One arginine stands out on this face of the target: it is the only charged residue in a patch otherwise made of polar and nonpolar side chains. The target is a PTS EIIB type-3 domain-containing protein from Bacillota, and the binder is a 73-residue minibinder. None of these binders was made or tested in a laboratory; structures and binding effects alike are computed.

Target sequence: MLNIVLLCQFGASTGMLAERIKTAAAKRGEEAIVNAYSFSRIRDVIDGADVILLGPQIRFQKAALEKEYADKGVPFTVIDTQAYGMLNGDRIYSDAKARIEEYNKG
Starting binder sequence: SPDKLRDALKNLIDNGGSKEAIDDVYDVISELLDLDYSEFIDDIKEIKEEFKDRAKEEGLEEEYNRIMFVFFS

Predicted starting complex, target first:
Amino acid sequence: MLNIVLLCQFGASTGMLAERIKTAAAKRGEEAIVNAYSFSRIRDVIDGADVILLGPQIRFQKAALEKEYADKGVPFTVIDTQAYGMLNGDRIYSDAKARIEEYNKG
Amino acid sequence: SPDKLRDALKNLIDNGGSKEAIDDVYDVISELLDLDYSEFIDDIKEIKEEFKDRAKEEGLEEEYNRIMFVFFS
């Protein structure tokens, strides 16, 4: 069971996206915990996360957040802009798993 | 540029939300997000209001709202 954390600027508009990602996992016979937060909440929510997904509008935060939280051992990736806007949960879930696999191999 | 976003949104509405027009809009948005788009935020707000009613009339309100929320979520 993967714990997927979504971070965006304000934390309010991505709840429907979280539901689409959960649905994508269920279609594959998998369970995922998916929750969305403002990126300002990262300290409170990063413990236990398997991956951090960043909204495309905060992509410039990635390098700084990765550096600050390097000791947590949690991979970060930026959600594709079109997938984000179109609520493409299948694409986002697929990319999240690929990032976790990449991280665990390196 | 904001002008590219305006042109892409006009085309989206004129073409009834075709896949090609949608893809083009998101390519333009991705370009803007690579820039410091804070310089263009007032222009983006104007563009949002410019096409809002037409998008609704053409049955594209949900797609239009999704596109615009990328900038504001």

That arginine is target Arg59, and binder Asp34 formed a salt bridge with it at the outset. Binder Tyr26 lay against target Thr81, Gln82, Gly85 and Met86, Leu33 covered Pro56 and Gln57, and Ser73 bonded to the loop at Gln9 and Phe10. Each step below was compared with the parent sequence, meaning the best design up to that point.

### Step 1: Leu32Asp + Leu33Pro + Lys48Leu

Together these mutations were predicted to be harmful, and the parent sequence stayed as it was. Binder Leu33 had covered target Pro56 and Gln57; Pro33 made only slight contact with Arg59 and Phe60. Positions 32 and 48 had no steady target contact before or after. The Asp34 salt bridge to Arg59 was also lost. A likely factor is proline's smaller nonpolar surface, though the three mutations cannot be separated.

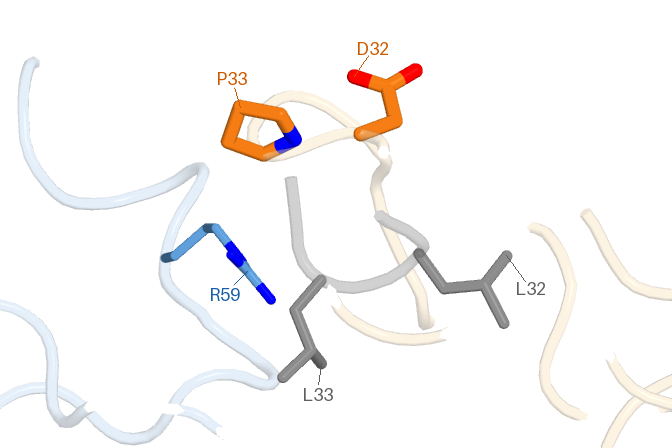
Close-up of Leu33Pro and Leu32Asp near target Arg59, with the old binder laid onto the new pose; old side chains are gray, new ones orange and target residues blue. Here and below, any dashes link polar atoms that lie close in one sampled model; some don't hold up in repeat predictions, and the text doesn't count them.

### Step 2: Ser73His

Predicted affinity decreased with this single mutation, so serine was kept. In the parent sequence, Ser73 at the binder's C-terminus paired backbone to backbone with target Gln9 and Phe10, and its side chain bonded to Gln57 and Tyr84. His73 kept only backbone hydrogen bonds to Gln57 and Tyr84. Histidine's bulk probably suited this tight spot poorly.

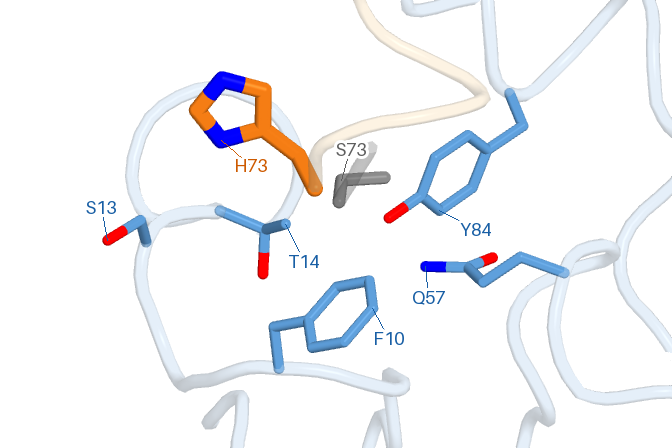
Close-up of Ser73His with target Phe10, Ser13, Thr14, Gln57 and Tyr84.

### Step 3: Ser30Gln + Phe72Leu + Ser73Tyr

Computed binding went down, and none of the three was carried forward. Gln30 gained a hydrogen bond to target Thr81, while Leu72 touched Phe10 as lightly as Phe72 had. Tyr73 lay against Ala12 but lost the backbone pairing with Gln9 and Phe10. Bulk at position 73 is again a plausible cause, not an isolated one.

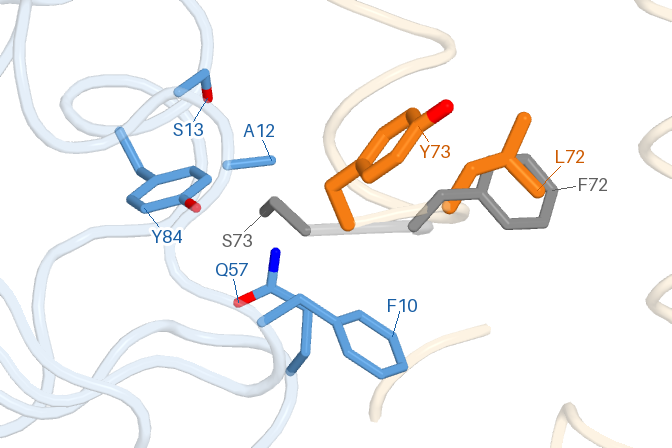
Close-up of Ser73Tyr and Phe72Leu with target Phe10, Ala12, Ser13, Gln57 and Tyr84.

### Step 4: Ser38Leu

This lone mutation was predicted to be highly advantageous, and Leu38 joined the parent sequence. Ser38, on helix 3, had no steady target contact; Leu38 reached Gln9 and Phe10, if only lightly. Binder Phe69 also came to rest on Leu87, while Ser73 lost its backbone bond to Gln9. The gain probably reflects new nonpolar surface beside Phe10, although such light contacts do not fully explain its size.

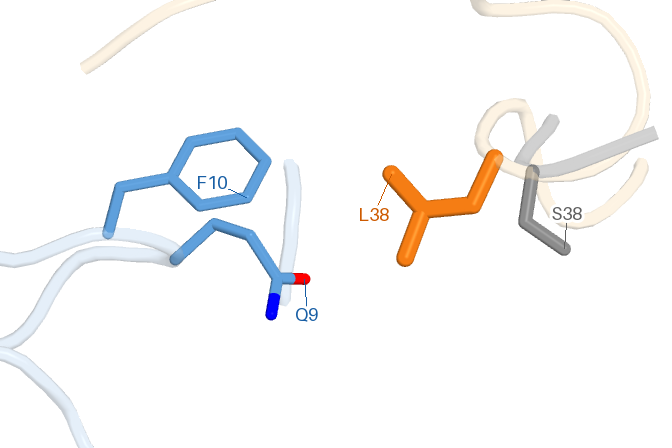
Close-up of Ser38Leu with target Gln9 and Phe10, the old binder laid onto the new pose.

### Step 5: Ile22Leu + Phe69His + Val70Leu

The combination was predicted to be severely damaging and was dropped. Phe69 had filled a space between target Thr14, Tyr84 and Leu87; His69 touched only Ser13. Leu70 kept the backbone hydrogen bond to Gln57 and added contacts with Ser13, Tyr84, Gly85 and Leu87, yet Tyr26 and Ile29 both lost Thr81. Leu22 lost Ile22's slight contacts. Losing phenylalanine's large nonpolar ring may have mattered, but the blame is shared.

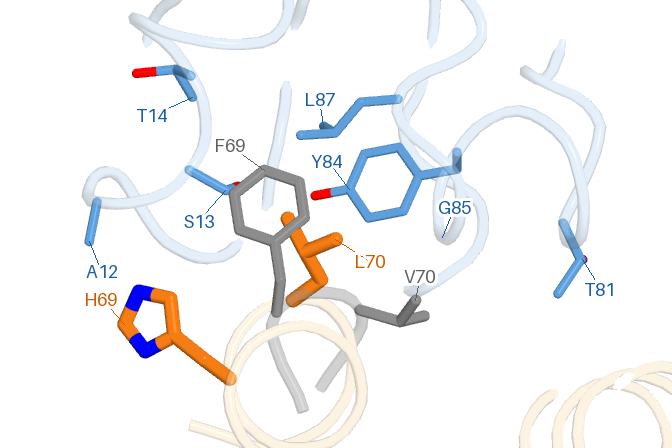
Close-up of Val70Leu and Phe69His with target Ala12, Ser13, Thr14, Thr81, Tyr84, Gly85 and Leu87.

### Step 6: Ser30Asp + Lys48Tyr + Ile67Phe

As a set, these were predicted to be beneficial, and all three entered the parent sequence. Ser30 had already hydrogen-bonded to target Arg59; Asp30 kept the backbone bond, formed a salt bridge with Arg59 and bonded to Thr81. Tyr48 and Phe67 had no steady target contact. Opposite charges at Asp30 and Arg59 offer a natural explanation, but the step does not isolate it.

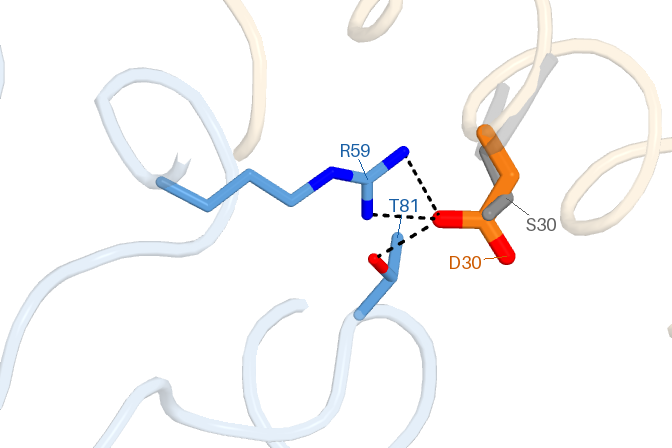
Close-up of Ser30Asp with target Arg59 and Thr81.

### Step 7: Glu49Asp

The mutation was predicted to be neutral, and the parent sequence kept Glu49. Neither residue, on helix 3, had a steady target contact. The negative charge was also unchanged, which fits the flat result.

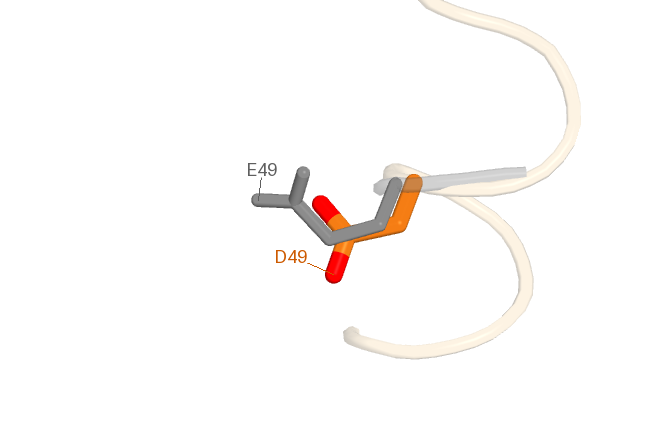
Close-up of Glu49Asp, with no target residue near enough to be drawn.

### Step 8: Asp23Val + Tyr37Gln + Val70Phe

Predicted affinity decreased sharply, and all three were discarded. Val23 lost Asp23's hydrogen bond to target Gln82, and Gln37 lost Tyr37's contact with Gln57. Phe70 touched Pro56, Gln57, Thr81, Tyr84 and Gly85, but Tyr26 lost Thr81 and Phe69 lost Thr14. The larger residue at 70 may have displaced its neighbors, alongside the losses at 23 and 37.

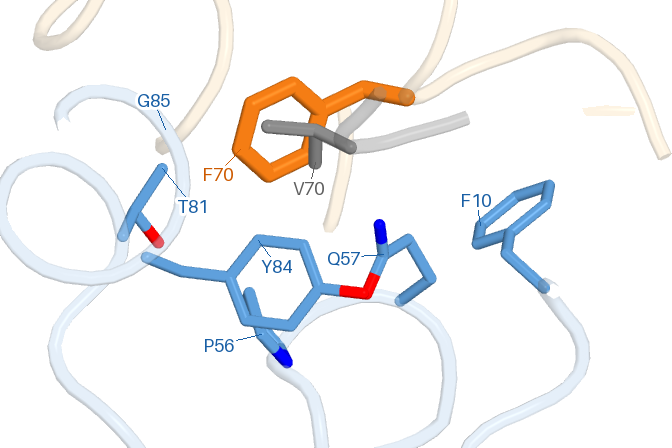
Close-up of Val70Phe with target Phe10, Pro56, Gln57, Thr81, Tyr84 and Gly85.

### Step 9: Val70Gln

On its own, this mutation was predicted to be strongly deleterious, so Val70 remained. Gln70 actually gained contacts: its side chain bonded to the backbone of target Tyr84 and lay against Tyr84 and Gly85, and its backbone still bonded to Gln57. Meanwhile Tyr26 lost Thr81 and Phe69 lost Thr14. More contacts at one position did not mean better computed binding; glutamine's greater size may have cost its neighbors theirs.

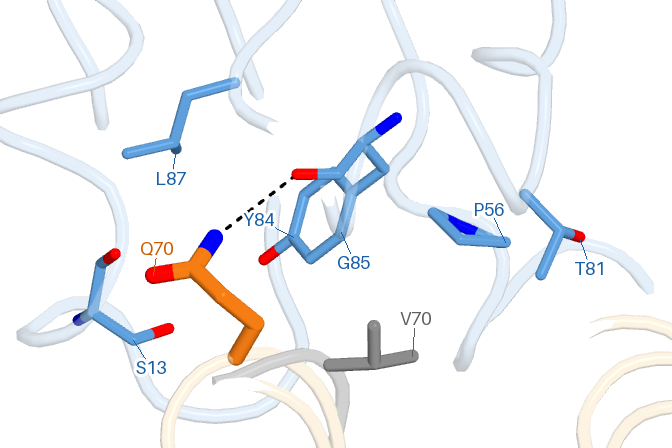
Close-up of Val70Gln with target Ser13, Pro56, Thr81, Tyr84, Gly85 and Leu87.

### Step 10: Leu33Gln + Phe72Asn + Ser73Thr

Computed binding went down by a wide margin, and the parent sequence was retained. Leu33 had covered target Pro56 and Gln57, and Ser73 had paired through its backbone with Phe10, Gly11 and Ala12. The model could not place this variant reliably, so its new contacts cannot be read. Swapping nonpolar Leu33 for polar glutamine is one possible contributor.

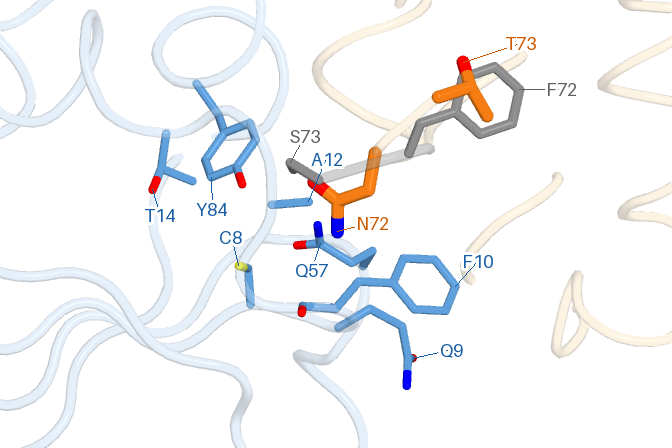
Close-up of Ser73Thr and Phe72Asn with target Cys8, Gln9, Phe10, Ala12, Thr14, Gln57 and Tyr84, the variant laid onto the earlier design's pose.

### Step 11: Ile41Leu + Tyr64Phe + Phe72Leu

These mutations were predicted to be helpful together, and all three were carried forward. Ile41 had no steady target contact, whereas Leu41 rested on Phe10, which Leu38 now also contacted more firmly. Leu72 kept Phe72's light touch on Phe10 and Ala12, and position 64 stayed clear of the target. Added nonpolar contact around Phe10 probably helped, though no single mutation can take the credit.

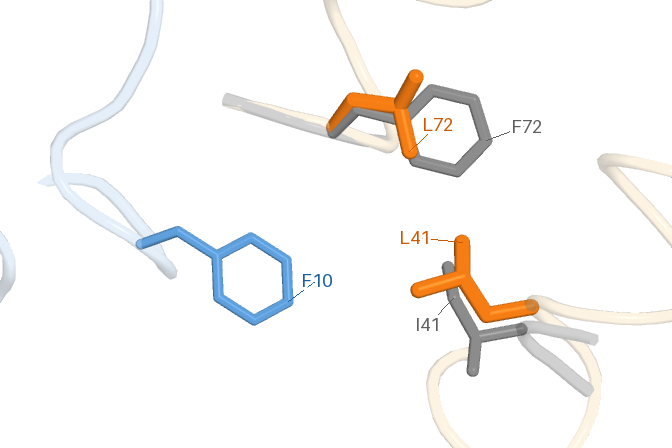
Close-up of Phe72Leu and Ile41Leu with target Phe10.

### Step 12: Ile22Leu + Tyr26Leu + Leu33Arg

The trio was predicted to be very harmful and went no further. It altered two main contact points: Tyr26 on target Thr81, Gln82, Gly85 and Met86, and Leu33 on Pro56 and Gln57. No trustworthy placement emerged, so the new contacts are unknown. Loss of tyrosine's aromatic ring may have contributed.

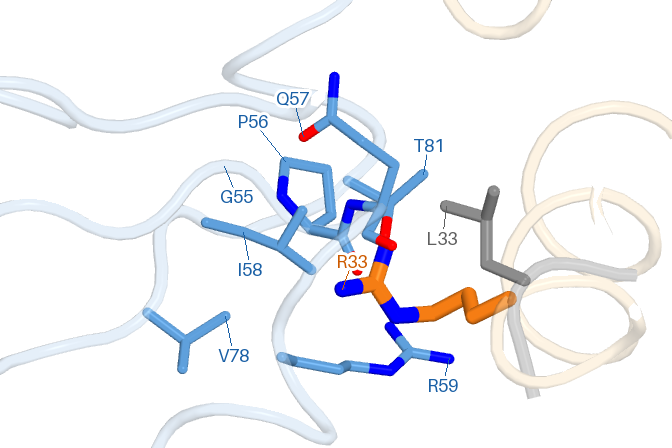
Close-up of Leu33Arg with target Gly55, Pro56, Gln57, Ile58, Arg59, Val78 and Thr81, the variant laid onto the earlier design's pose.

### Step 13: Tyr26Trp

Tested alone, the mutation was predicted to be damaging, and Tyr26 was kept. Trp26 touched the same target residues as tyrosine: Thr81, Gln82, Gly85 and Met86. The losses lay elsewhere, in Asp23's hydrogen bond to Gln82 and Leu38's contact with Phe10. Tryptophan's larger ring may have disturbed the surrounding fit.

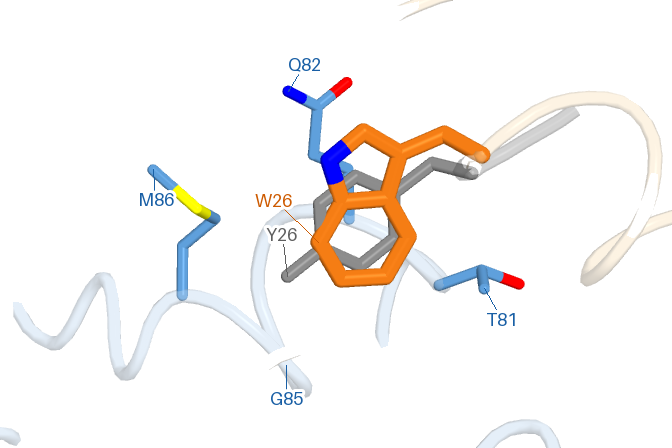
Close-up of Tyr26Trp with target Thr81, Gln82, Gly85 and Met86.

### Step 14: Phe69Val + Val70Ala + Ser73Asn

Predicted affinity decreased greatly, and the parent sequence did not change. Phe69 had touched target Ser13, Thr14, Leu17, Tyr84 and Leu87, beside the bonds made by Val70 and Ser73. The variant had no dependable modelled position. Valine's smaller nonpolar surface may have left part of the Phe69 site unfilled, but three positions changed at once.

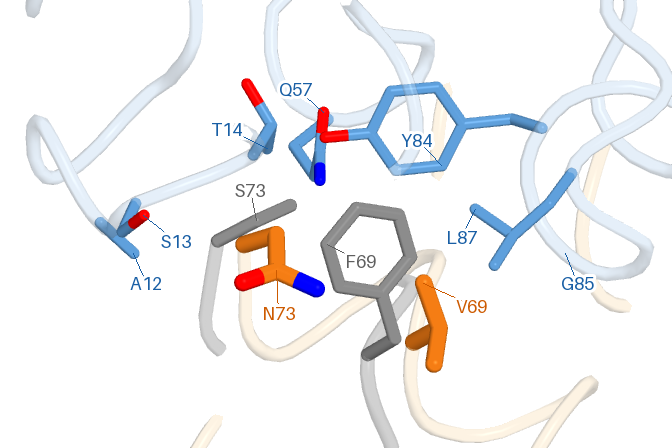
Close-up of Ser73Asn and Phe69Val with target Ala12, Ser13, Thr14, Gln57, Tyr84, Gly85 and Leu87.

### Step 15: Tyr26Leu + Leu41His + Phe71Leu

This set was predicted to be highly deleterious and was rejected. Leu26 kept target Gln82 and Met86 but lost Thr81 and Gly85. His41 gave up Leu41's contact with Phe10, and Leu71 lost a slight one there. Phe69 also came away from Thr14 and Leu17. Reduced nonpolar and aromatic contact is the simplest reading, with no single culprit.

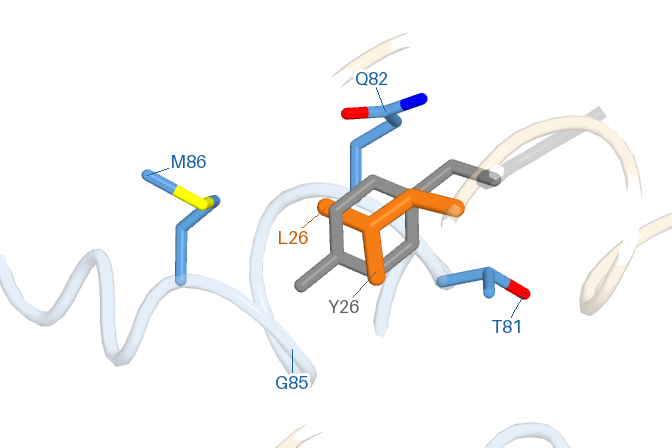
Close-up of Tyr26Leu with target Thr81, Gln82, Gly85 and Met86.

### Step 16: Tyr37Thr + Phe69Gln + Ser73Tyr

Computed binding went down steeply, and none of these mutations was kept. Thr37 lost target Gln57. Gln69 exchanged Phe69's broad contacts for one hydrogen bond to the backbone of Gly85. Tyr73 lost the backbone pairing with Phe10, Gly11 and Ala12, and Leu38 and Leu41 both left Phe10. One polar bond probably could not replace phenylalanine's nonpolar surface.

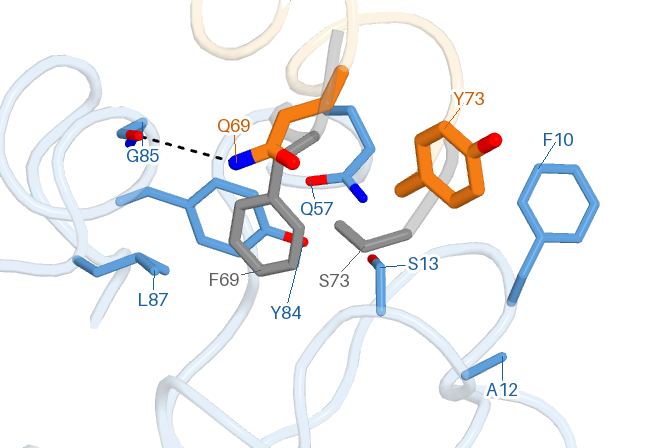
Close-up of Ser73Tyr and Phe69Gln with target Phe10, Ala12, Ser13, Gln57, Tyr84, Gly85 and Leu87.

### What this target wants from a binder

The best design overall was the one from Step 11, predicted to bind far better than the start. It carries Ser30Asp, Ser38Leu, Ile41Leu, Lys48Tyr, Tyr64Phe, Ile67Phe and Phe72Leu.

Final binder sequence: SPDKLRDALKNLIDNGGSKEAIDDVYDVIDELLDLDYLEFLDDIKEIYEEFKDRAKEEGLEEEFNRFMFVFLS

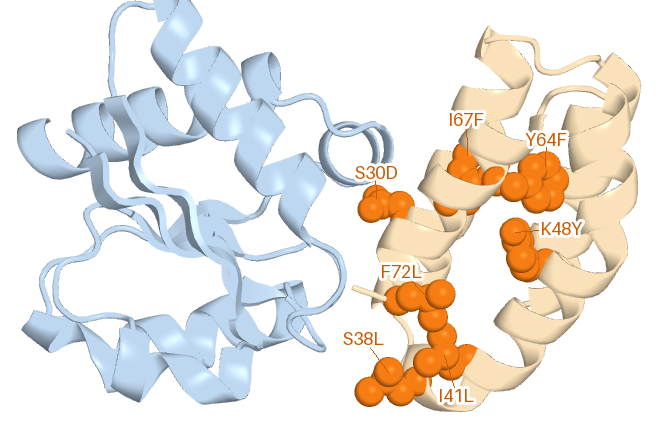
The whole final complex, with the target pale blue, the binder pale orange and the side chains that differ from the start shown as orange spheres.

The predictions favor acidic side chains facing target Arg59: Asp34 throughout, and Asp30, whose benefit arrived with two other mutations. Around Phe10 they favor nonpolar side chains. Leu38 has the clearest support because it was tested alone; Leu41 improved the design only in company.

Tyr26 is best kept as tyrosine: tryptophan alone was predicted to be worse, and leucine appeared only in failing combinations. Val70 also looks exacting, since glutamine alone was strongly unfavorable and leucine, phenylalanine and alanine all sat in poor sets. Ser73 seems to need a small side chain that preserves its backbone pairing with the target loop; histidine alone lowered predicted affinity, and tyrosine, threonine and asparagine never appeared in an improved set.

More tentatively, Leu33 and Phe69 should stay large and nonpolar, and Asp23 and Tyr37 should keep their contacts with Gln82 and Gln57; their replacements were tested only in groups. What to avoid is bulk at 70 or 73, polar replacements at 33 or 69, and judging a mutation by its own new contacts while its neighbors lose theirs.